Biochemist: The target is a DUF4258 domain-containing protein from Eubacteriales: MENDILQEITRITRENGFRLTGHARDQMTARKLNTSLVKDILLNPRRLIRVDCRENDTYYKIQGGRFNRKLAVVIKDKVIVVTVM

The starting binder is a nanobody, numbered sequentially along its chain: QVQLQESGGGLVQAGGSLRLSCAASGRTSSTIIYGWFRQAPGKEREFVAAVFVSLGTTYYADSVKGRFTISRDNAKNTVFLQMNSLKPEDTAVYYCAGASSVQSYRRPEEYDYWGKGTQVTVSS

Predicted structure:
Amino acid sequence: MENDILQEITRITRENGFRLTGHARDQMTARKLNTSLVKDILLNPRRLIRVDCRENDTYYKIQGGRFNRKLAVVIKDKVIVVTVM
Amino acid sequence: QVQLQESGGGLVQAGGSLRLSCAASGRTSSTIIYGWFRQAPGKEREFVAAVFVSLGTTYYADSVKGRFTISRDNAKNTVFLQMNSLKPEDTAVYYCAGASSVQSYRRPEEYDYWGKGTQVTVSS
């Protein structure tokens, strides 16, 4: 997938930060994952898997970081992490 | 239910310019990407350009990079293709397309909505 979208997600993360939804935080607790893993993916994305519209929001499924894990994010002023996989 | 209607095609001399428009109407809020494709006689429909709605990022086929520009006017739900330095090999029917989900934006089968097309003919 073209890296312009991934670069934009990283730029927004650096400039405006990110946050996790309650759902994403619950997933991380259940799987014993920390926010440094999420930040690693957002700053070092490797692949854009797909883009979907759900309930009028645009969802970006990305993969990356040291462990090549996946996130689903929505872009507002910040990057909103909705799902950690 | 998104309806797409292209306009702006025509006959132009090589080296000339044209601007295509694609008016989107209906339930457009679910559209995450718009694309332009073209089909010359006897050939398969090929990718020309795409724009992602939310982030505004754009992508181009190698054959048109530097000559064509895709853009969008959010207020009017209109997608444009500015075509400069036209060549006879750009002769084709140009189609506007849109989708609510995509993995490979270069593939026509990924797109849900299509216009009827507009003819562009570039004479030498």
């Amino acid at each position: 997938m073209e890296n312009d979208i991934l670069q934009e997600i990283t730029r927004i993360t650096r400039e405006n930060g990110f946050r996790l939804t309650g759902h994403a935080r619950d997933q991380m607790t259940a799987r014993k994952l920390n926010t440094s893993l999420v930040k690693d993916i957002l700053l070092n994305p490797r692949r854009l898997i797909r883009v979907d519209c759900r309930e009028n929001d645009t969802y970006y499924k990305i993969q990356g970081g040291r462990f090549n894990r996946k996130l689903a994010v929505v872009i507002k002023d910040k990057v909103i992490v909705v799902t950690v996989m | 239910q998104v309806q797409l209607q292209e306009s702006g095609g025509g006959l132009v001399q090589a080296g000339g310019s044209l601007r295509l428009s694609c008016a989107a109407s209906g339930r457009t809020s679910s559209t995450i990407i718009y694309g332009w494709f073209r089909q010359a006689p006897g050939k398969e429909r090929e990718f020309v350009a795409a724009v992602f709605v939310s982030l505004g990022t754009t992508y181009y086929a190698d054959s048109v990079k530097g000559r064509f520009t895709i853009s969008r006017d959010n207020a009017k739900n209109t997608v444009f293709l500015q075509m400069n330095s036209l060549k006879p090999e750009d002769t084709a029917v140009y189609y506007c397309a849109g989708a609510s989900s995509v993995q490979s934006y270069r593939r026509p089968e990924e797109y849900d909505y299509w216009g009827k097309g507009t003819q562009v003919t570039v004479s030498s």

Where do they meet?

Structural biologist: The nanobody's CDR3 pairs backbone to backbone with the target strand carrying V51 and C53. CDR1 lies beside that strand, while CDR2 covers target I5 in the first helix and the strand residues T58, Y60 and I75. All structures and outcomes here are computed, not measured.

Biochemist: What's the verdict on S29→E and I32→S in CDR1, with Y59→N in CDR2?

Structural biologist: Very unfavourable, with much weaker predicted binding. Originally, S29 hydrogen-bonds to target N56, I32 rests against target V51, C53 and T58, and Y59 covers the target's first helix. This candidate has no reliable placement. Lost hydrophobic surface may matter, but no single mutation can be blamed.

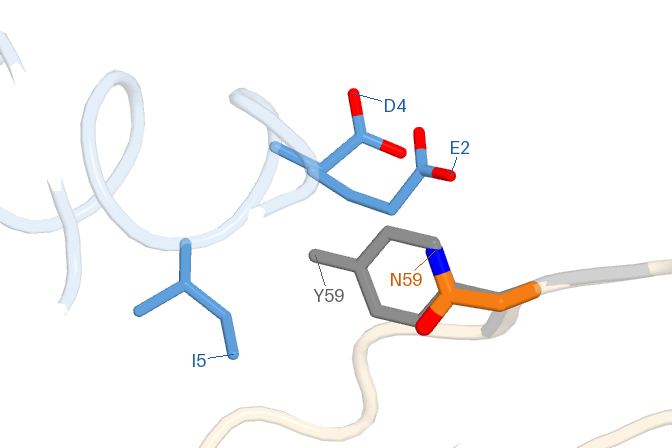
Y59→N overlaid on the earlier pose near target E2, D4 and I5, with the old side chain gray, the new orange and target residues blue. Dashes in these pictures mark polar contacts in a single prediction; a bond that most other predictions lack is treated as absent in the text.

Biochemist: Is complex formation favoured or disfavoured by I32→L alone?

Structural biologist: Strongly disfavoured, with no dependable pose predicted. Leucine is just as greasy but branches farther from the backbone, so the patch around target V51 may need isoleucine's shape.

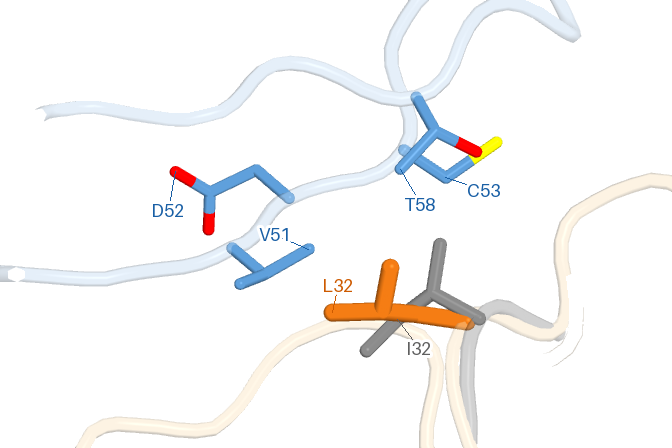
I32→L overlaid on the earlier pose near target V51, C53 and T58.

Biochemist: Does S30→R in CDR1 increase binding, decrease it or leave it unchanged?

Structural biologist: Predicted binding increases. Arginine leans on target C53 as serine did, perhaps offering more surface, although binder R106 loses its salt bridge to target E2. This becomes the working design.

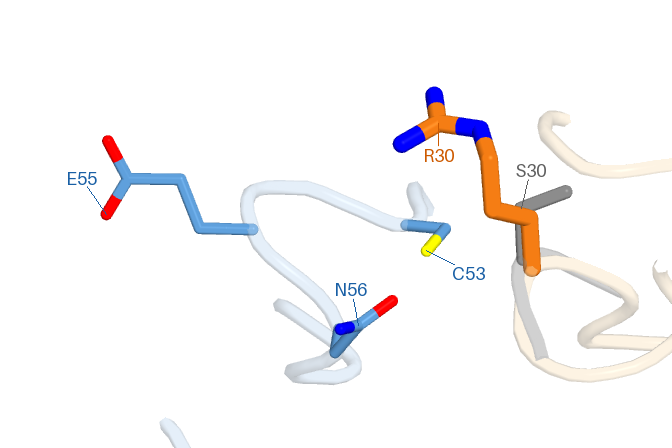
S30→R beside target C53, E55 and N56.

Biochemist: Is the interaction likely to be reinforced by V102→A in CDR3?

Structural biologist: No, likely badly undermined. V102 makes a backbone hydrogen bond with target V51, and the alanine candidate finds no convincing pose. Alanine has the same backbone atoms, so valine's bulk or preference for strands may support the pairing.

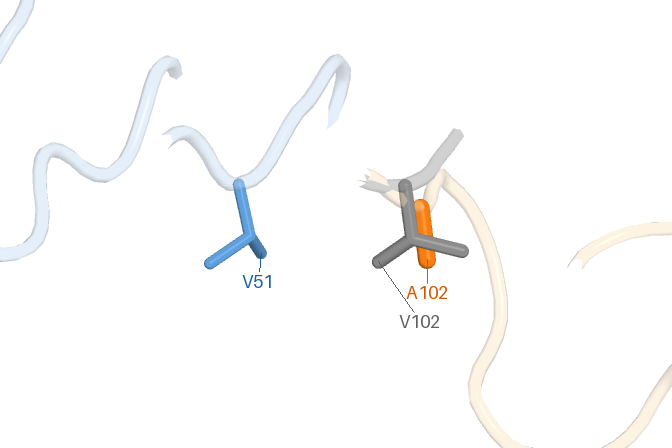
V102→A beside target V51.

Biochemist: What's the verdict on its neighbour, Q103→R?

Structural biologist: Neutral, with predicted binding about the same, so glutamine stays. Both side chains lie against target R50. Arginine brings like charges together, apparently at little net cost.

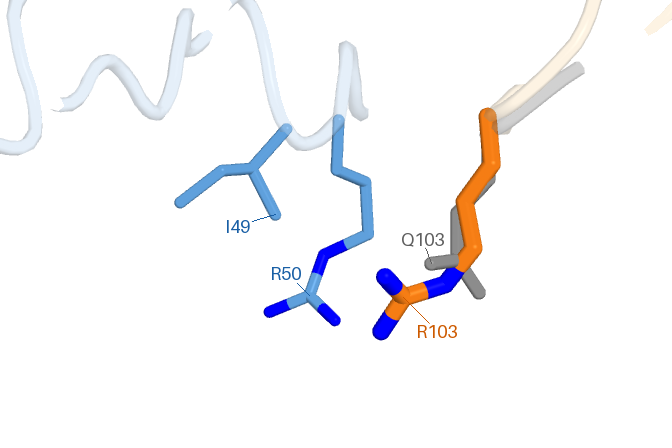
Q103→R beside target I49 and R50.

Biochemist: Is complex formation favoured or disfavoured by F52→Y in CDR2?

Structural biologist: Neither, by prediction, and it isn't kept. Both rings sit on target I5 and V51, and the added hydroxyl finds no evident partner.

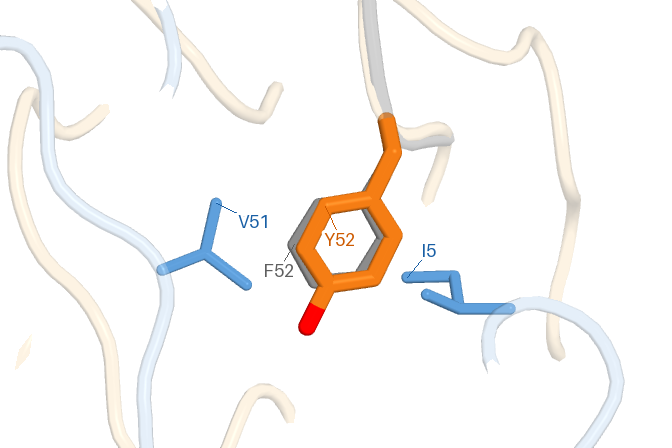
F52→Y beside target I5 and V51.

Biochemist: How would you classify the effect of I32→M?

Structural biologist: A large decrease in predicted binding. Isoleucine's fit against target V51, C53 and T58 gives way to an uncertain pose. Flexible, unbranched methionine again suggests that hydrophobicity isn't enough.

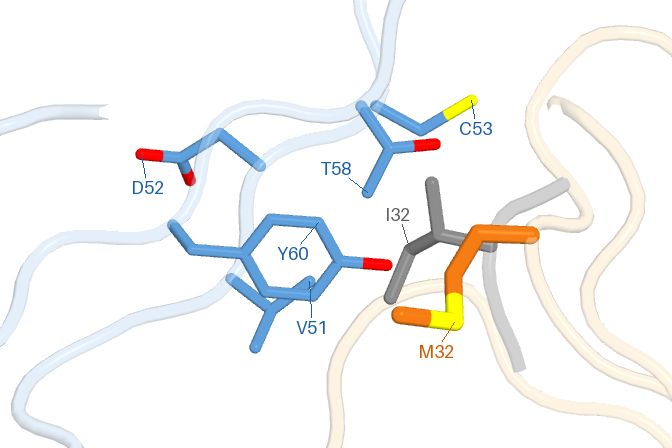
I32→M near target V51, C53 and T58.

Biochemist: Is the interaction likely to be reinforced by combining F52→Y and Q103→R with S104→N in CDR3?

Structural biologist: Yes, likely reinforced, and all three enter the working design. Y52 and R103 keep their predecessors' partners, and neither residue at 104 steadily touches the target. Binder T57 gains contact with target N3, binder Y59 trades packing for a hydrogen bond with target D4, and binder L55 leaves target E8. The first two mutations are neutral separately, but S104→N is untested alone, so the gain belongs to the combination.

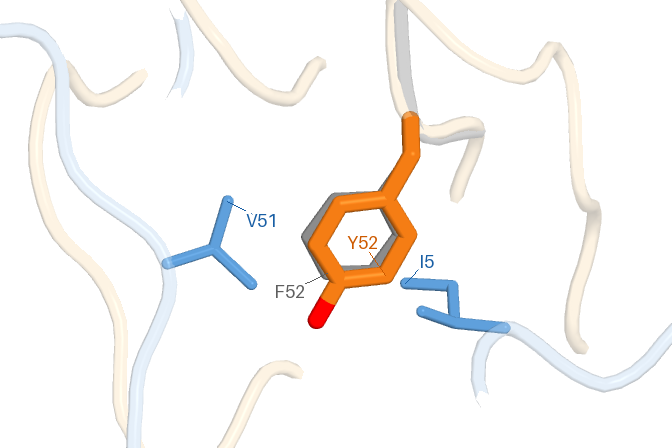
F52→Y beside target I5 and V51.

Biochemist: What's the verdict on T57→L in CDR2?

Structural biologist: Unfavourable, with weaker predicted binding. Threonine touches target N3 and I5, whereas leucine touches D4 and I5. Binder L55 regains target E8, but binder Y59 loses its hydrogen bond to D4. Perhaps leucine is too bulky for this polar helix edge.

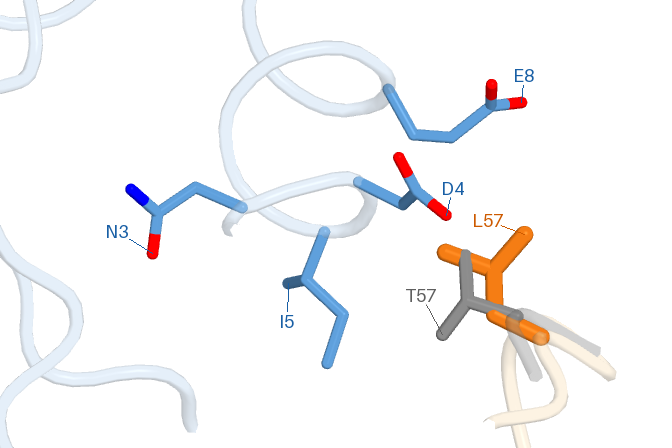
T57→L beside target N3, D4 and I5.

Biochemist: Do the binder mutations T58→I, Y59→R and R103→K together favour or disfavour the complex?

Structural biologist: They're predicted to disfavour it. Position 58 loses its faint contact with target E2 and N3, while lysine sits by target R50 as arginine did. R59 forms a salt bridge with target D4 but lacks tyrosine's hydrogen bond to the I5 backbone, and binder L55 slips off target I75. The new charge pair apparently can't offset the losses.

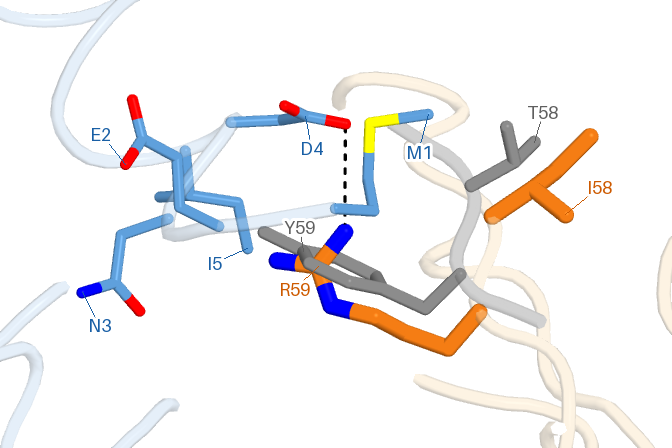
Y59→R and T58→I near target E2, N3, D4 and I5.

Biochemist: How would you classify R30→S and I32→P, with Y105→L in CDR3?

Structural biologist: Predicted binding drops sharply, and no trustworthy pose emerges. In the working design, R30 hydrogen-bonds to the backbone of target C53, I32 packs nearby, and Y105 has no steady contact. Proline could distort CDR1, though the effects can't be separated.

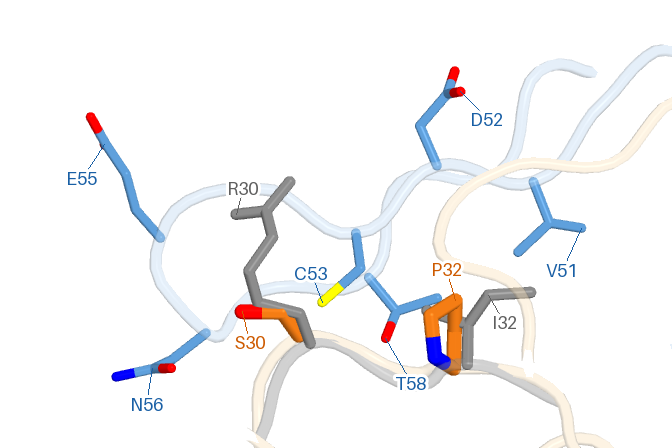
I32→P and R30→S near target V51, C53 and T58.

Biochemist: Is the interaction likely to be reinforced by Y52→R?

Structural biologist: No, likely severely undermined, with no settled placement. A flexible, charged side chain replaces the ring on target I5 and V51, probably a poor match for those nonpolar residues.

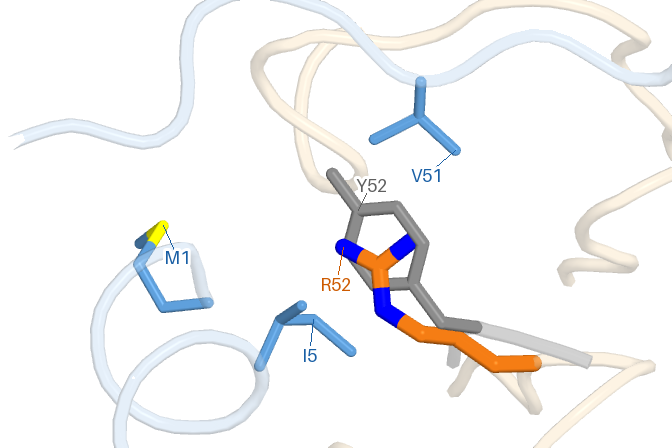
Y52→R near target I5 and V51.

Biochemist: What's the verdict on I32→L in the current working design?

Structural biologist: Very unfavourable again, with far weaker predicted binding and no reliable pose. The intervening mutations don't seem to relax the need for isoleucine against the target's strands.

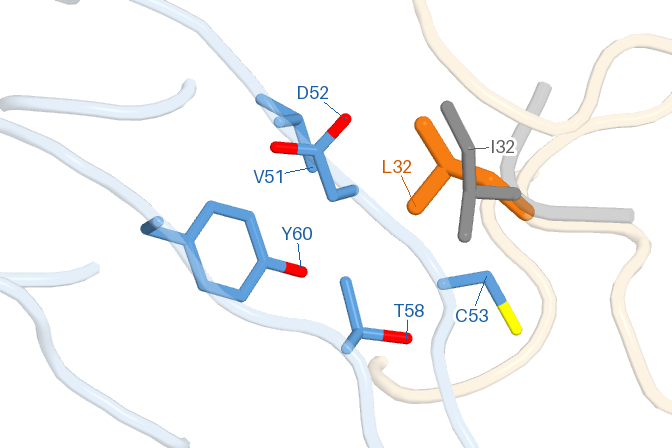
I32→L near target V51, C53 and T58.

Biochemist: Is complex formation favoured or disfavoured by S54→D in CDR2?

Structural biologist: Favoured in the prediction, so it joins the working design. Serine touches target T58; aspartate also reaches target Y60 and hydrogen-bonds to it, plausibly explaining the gain. Meanwhile binder T57 leaves target N3, and binder Y59 goes from hydrogen bonding to packing against target D4.

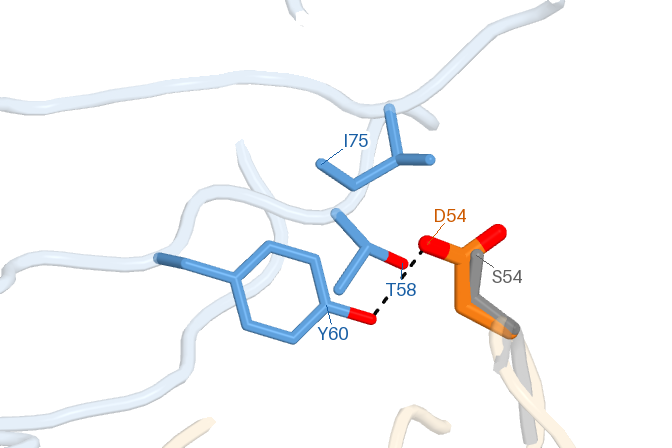
S54→D beside target T58, Y60 and I75.

Biochemist: How would you classify Y52→H and Y59→L, with S101→N in CDR3?

Structural biologist: A large predicted decrease, and the nanobody docks differently. H52 leaves target I5 and V51 and only grazes the target's own Y59. Binder L59 moves from the first helix to target E55, and N101 loses serine's contacts with target R50 and D52. Several anchors change together, so the cause is unresolved.

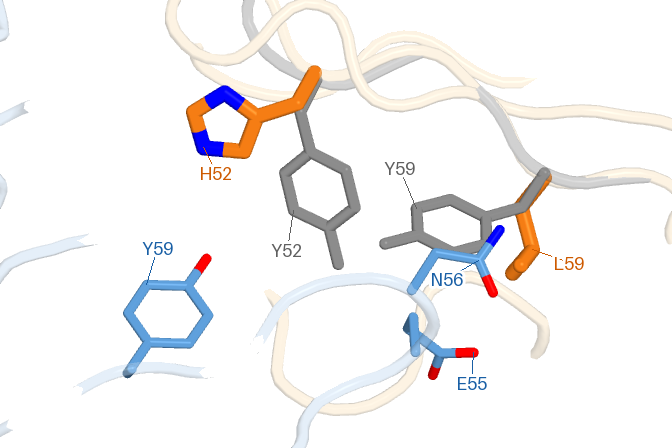
Y59→L and Y52→H near target E55, N56 and Y59, with the earlier binder overlaid on this candidate's pose.

Biochemist: Is the interaction likely to be reinforced by Y52→W?

Structural biologist: No, likely greatly undermined. Tryptophan still lies on target I5 and V51, and contacts even appear elsewhere, including a salt bridge from framework K65 to target E2. The contacts don't explain the drop, though the larger ring may fit poorly.

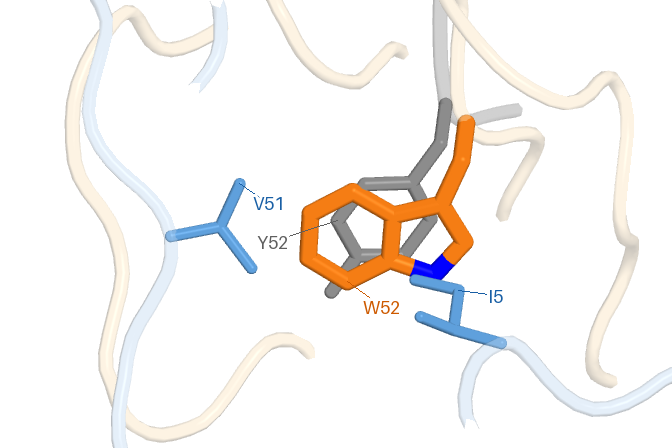
Y52→W beside target I5 and V51.

Biochemist: What's the verdict on T57→S?

Structural biologist: Neutral, with predicted binding essentially unchanged, so threonine stays. Serine keeps contact with target I5 and exchanges packing on D4 for a hydrogen bond to the N3 backbone, apparently an even trade.

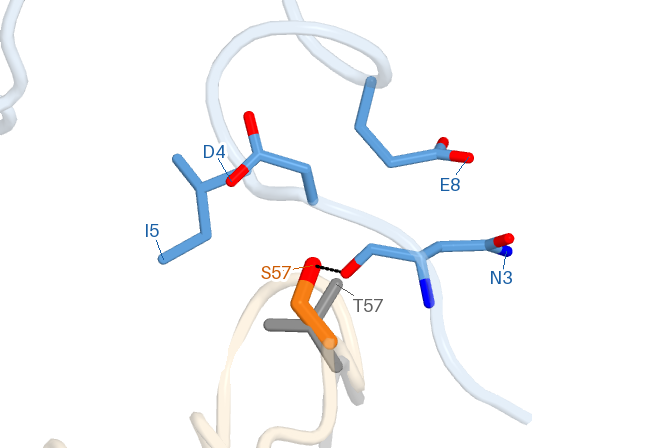
T57→S beside target N3, D4 and I5.

Biochemist: Which design is best overall?

Structural biologist: The one carrying S30→R, F52→Y, S54→D, Q103→R and S104→N. It has a confidently modelled interface and far better predicted binding than the start.

Its sequence is: QVQLQESGGGLVQAGGSLRLSCAASGRTSRTIIYGWFRQAPGKEREFVAAVYVDLGTTYYADSVKGRFTISRDNAKNTVFLQMNSLKPEDTAVYYCAGASSVRNYRRPEEYDYWGKGTQVTVSS

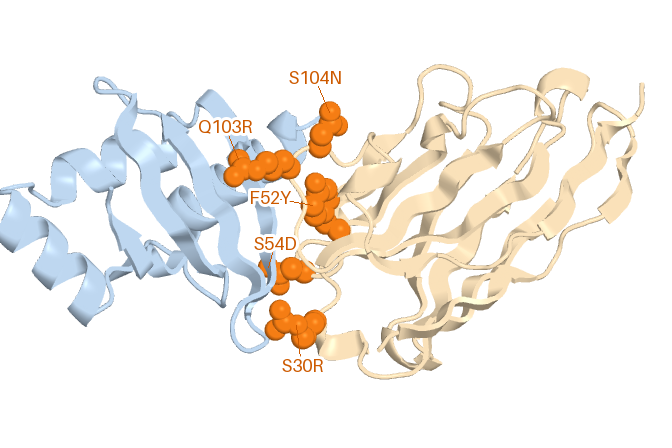
The final complex, with the target pale blue, the binder pale orange and side chains that differ from the start as orange spheres.

Biochemist: So what does this target want from a binder?

Structural biologist: The predictions favour close fit around target I5, V51 and C53. That means isoleucine at binder position 32, phenylalanine or tyrosine at 52, and valine at 102, where S100 and V102 pair with the target strand and S101 hydrogen-bonds to target R50. They also favour arginine at 30 against target C53, aspartate at 54 reaching target Y60, and a small hydroxyl side chain at 57. Binder L55 and Y59 supply further packing, though neither is tested alone.

They argue against leucine or methionine at 32, arginine or tryptophan at 52, alanine at 102 and leucine at 57. Even conservative swaps can be costly at the centre of this interface, and extra contacts alone don't guarantee better predicted binding.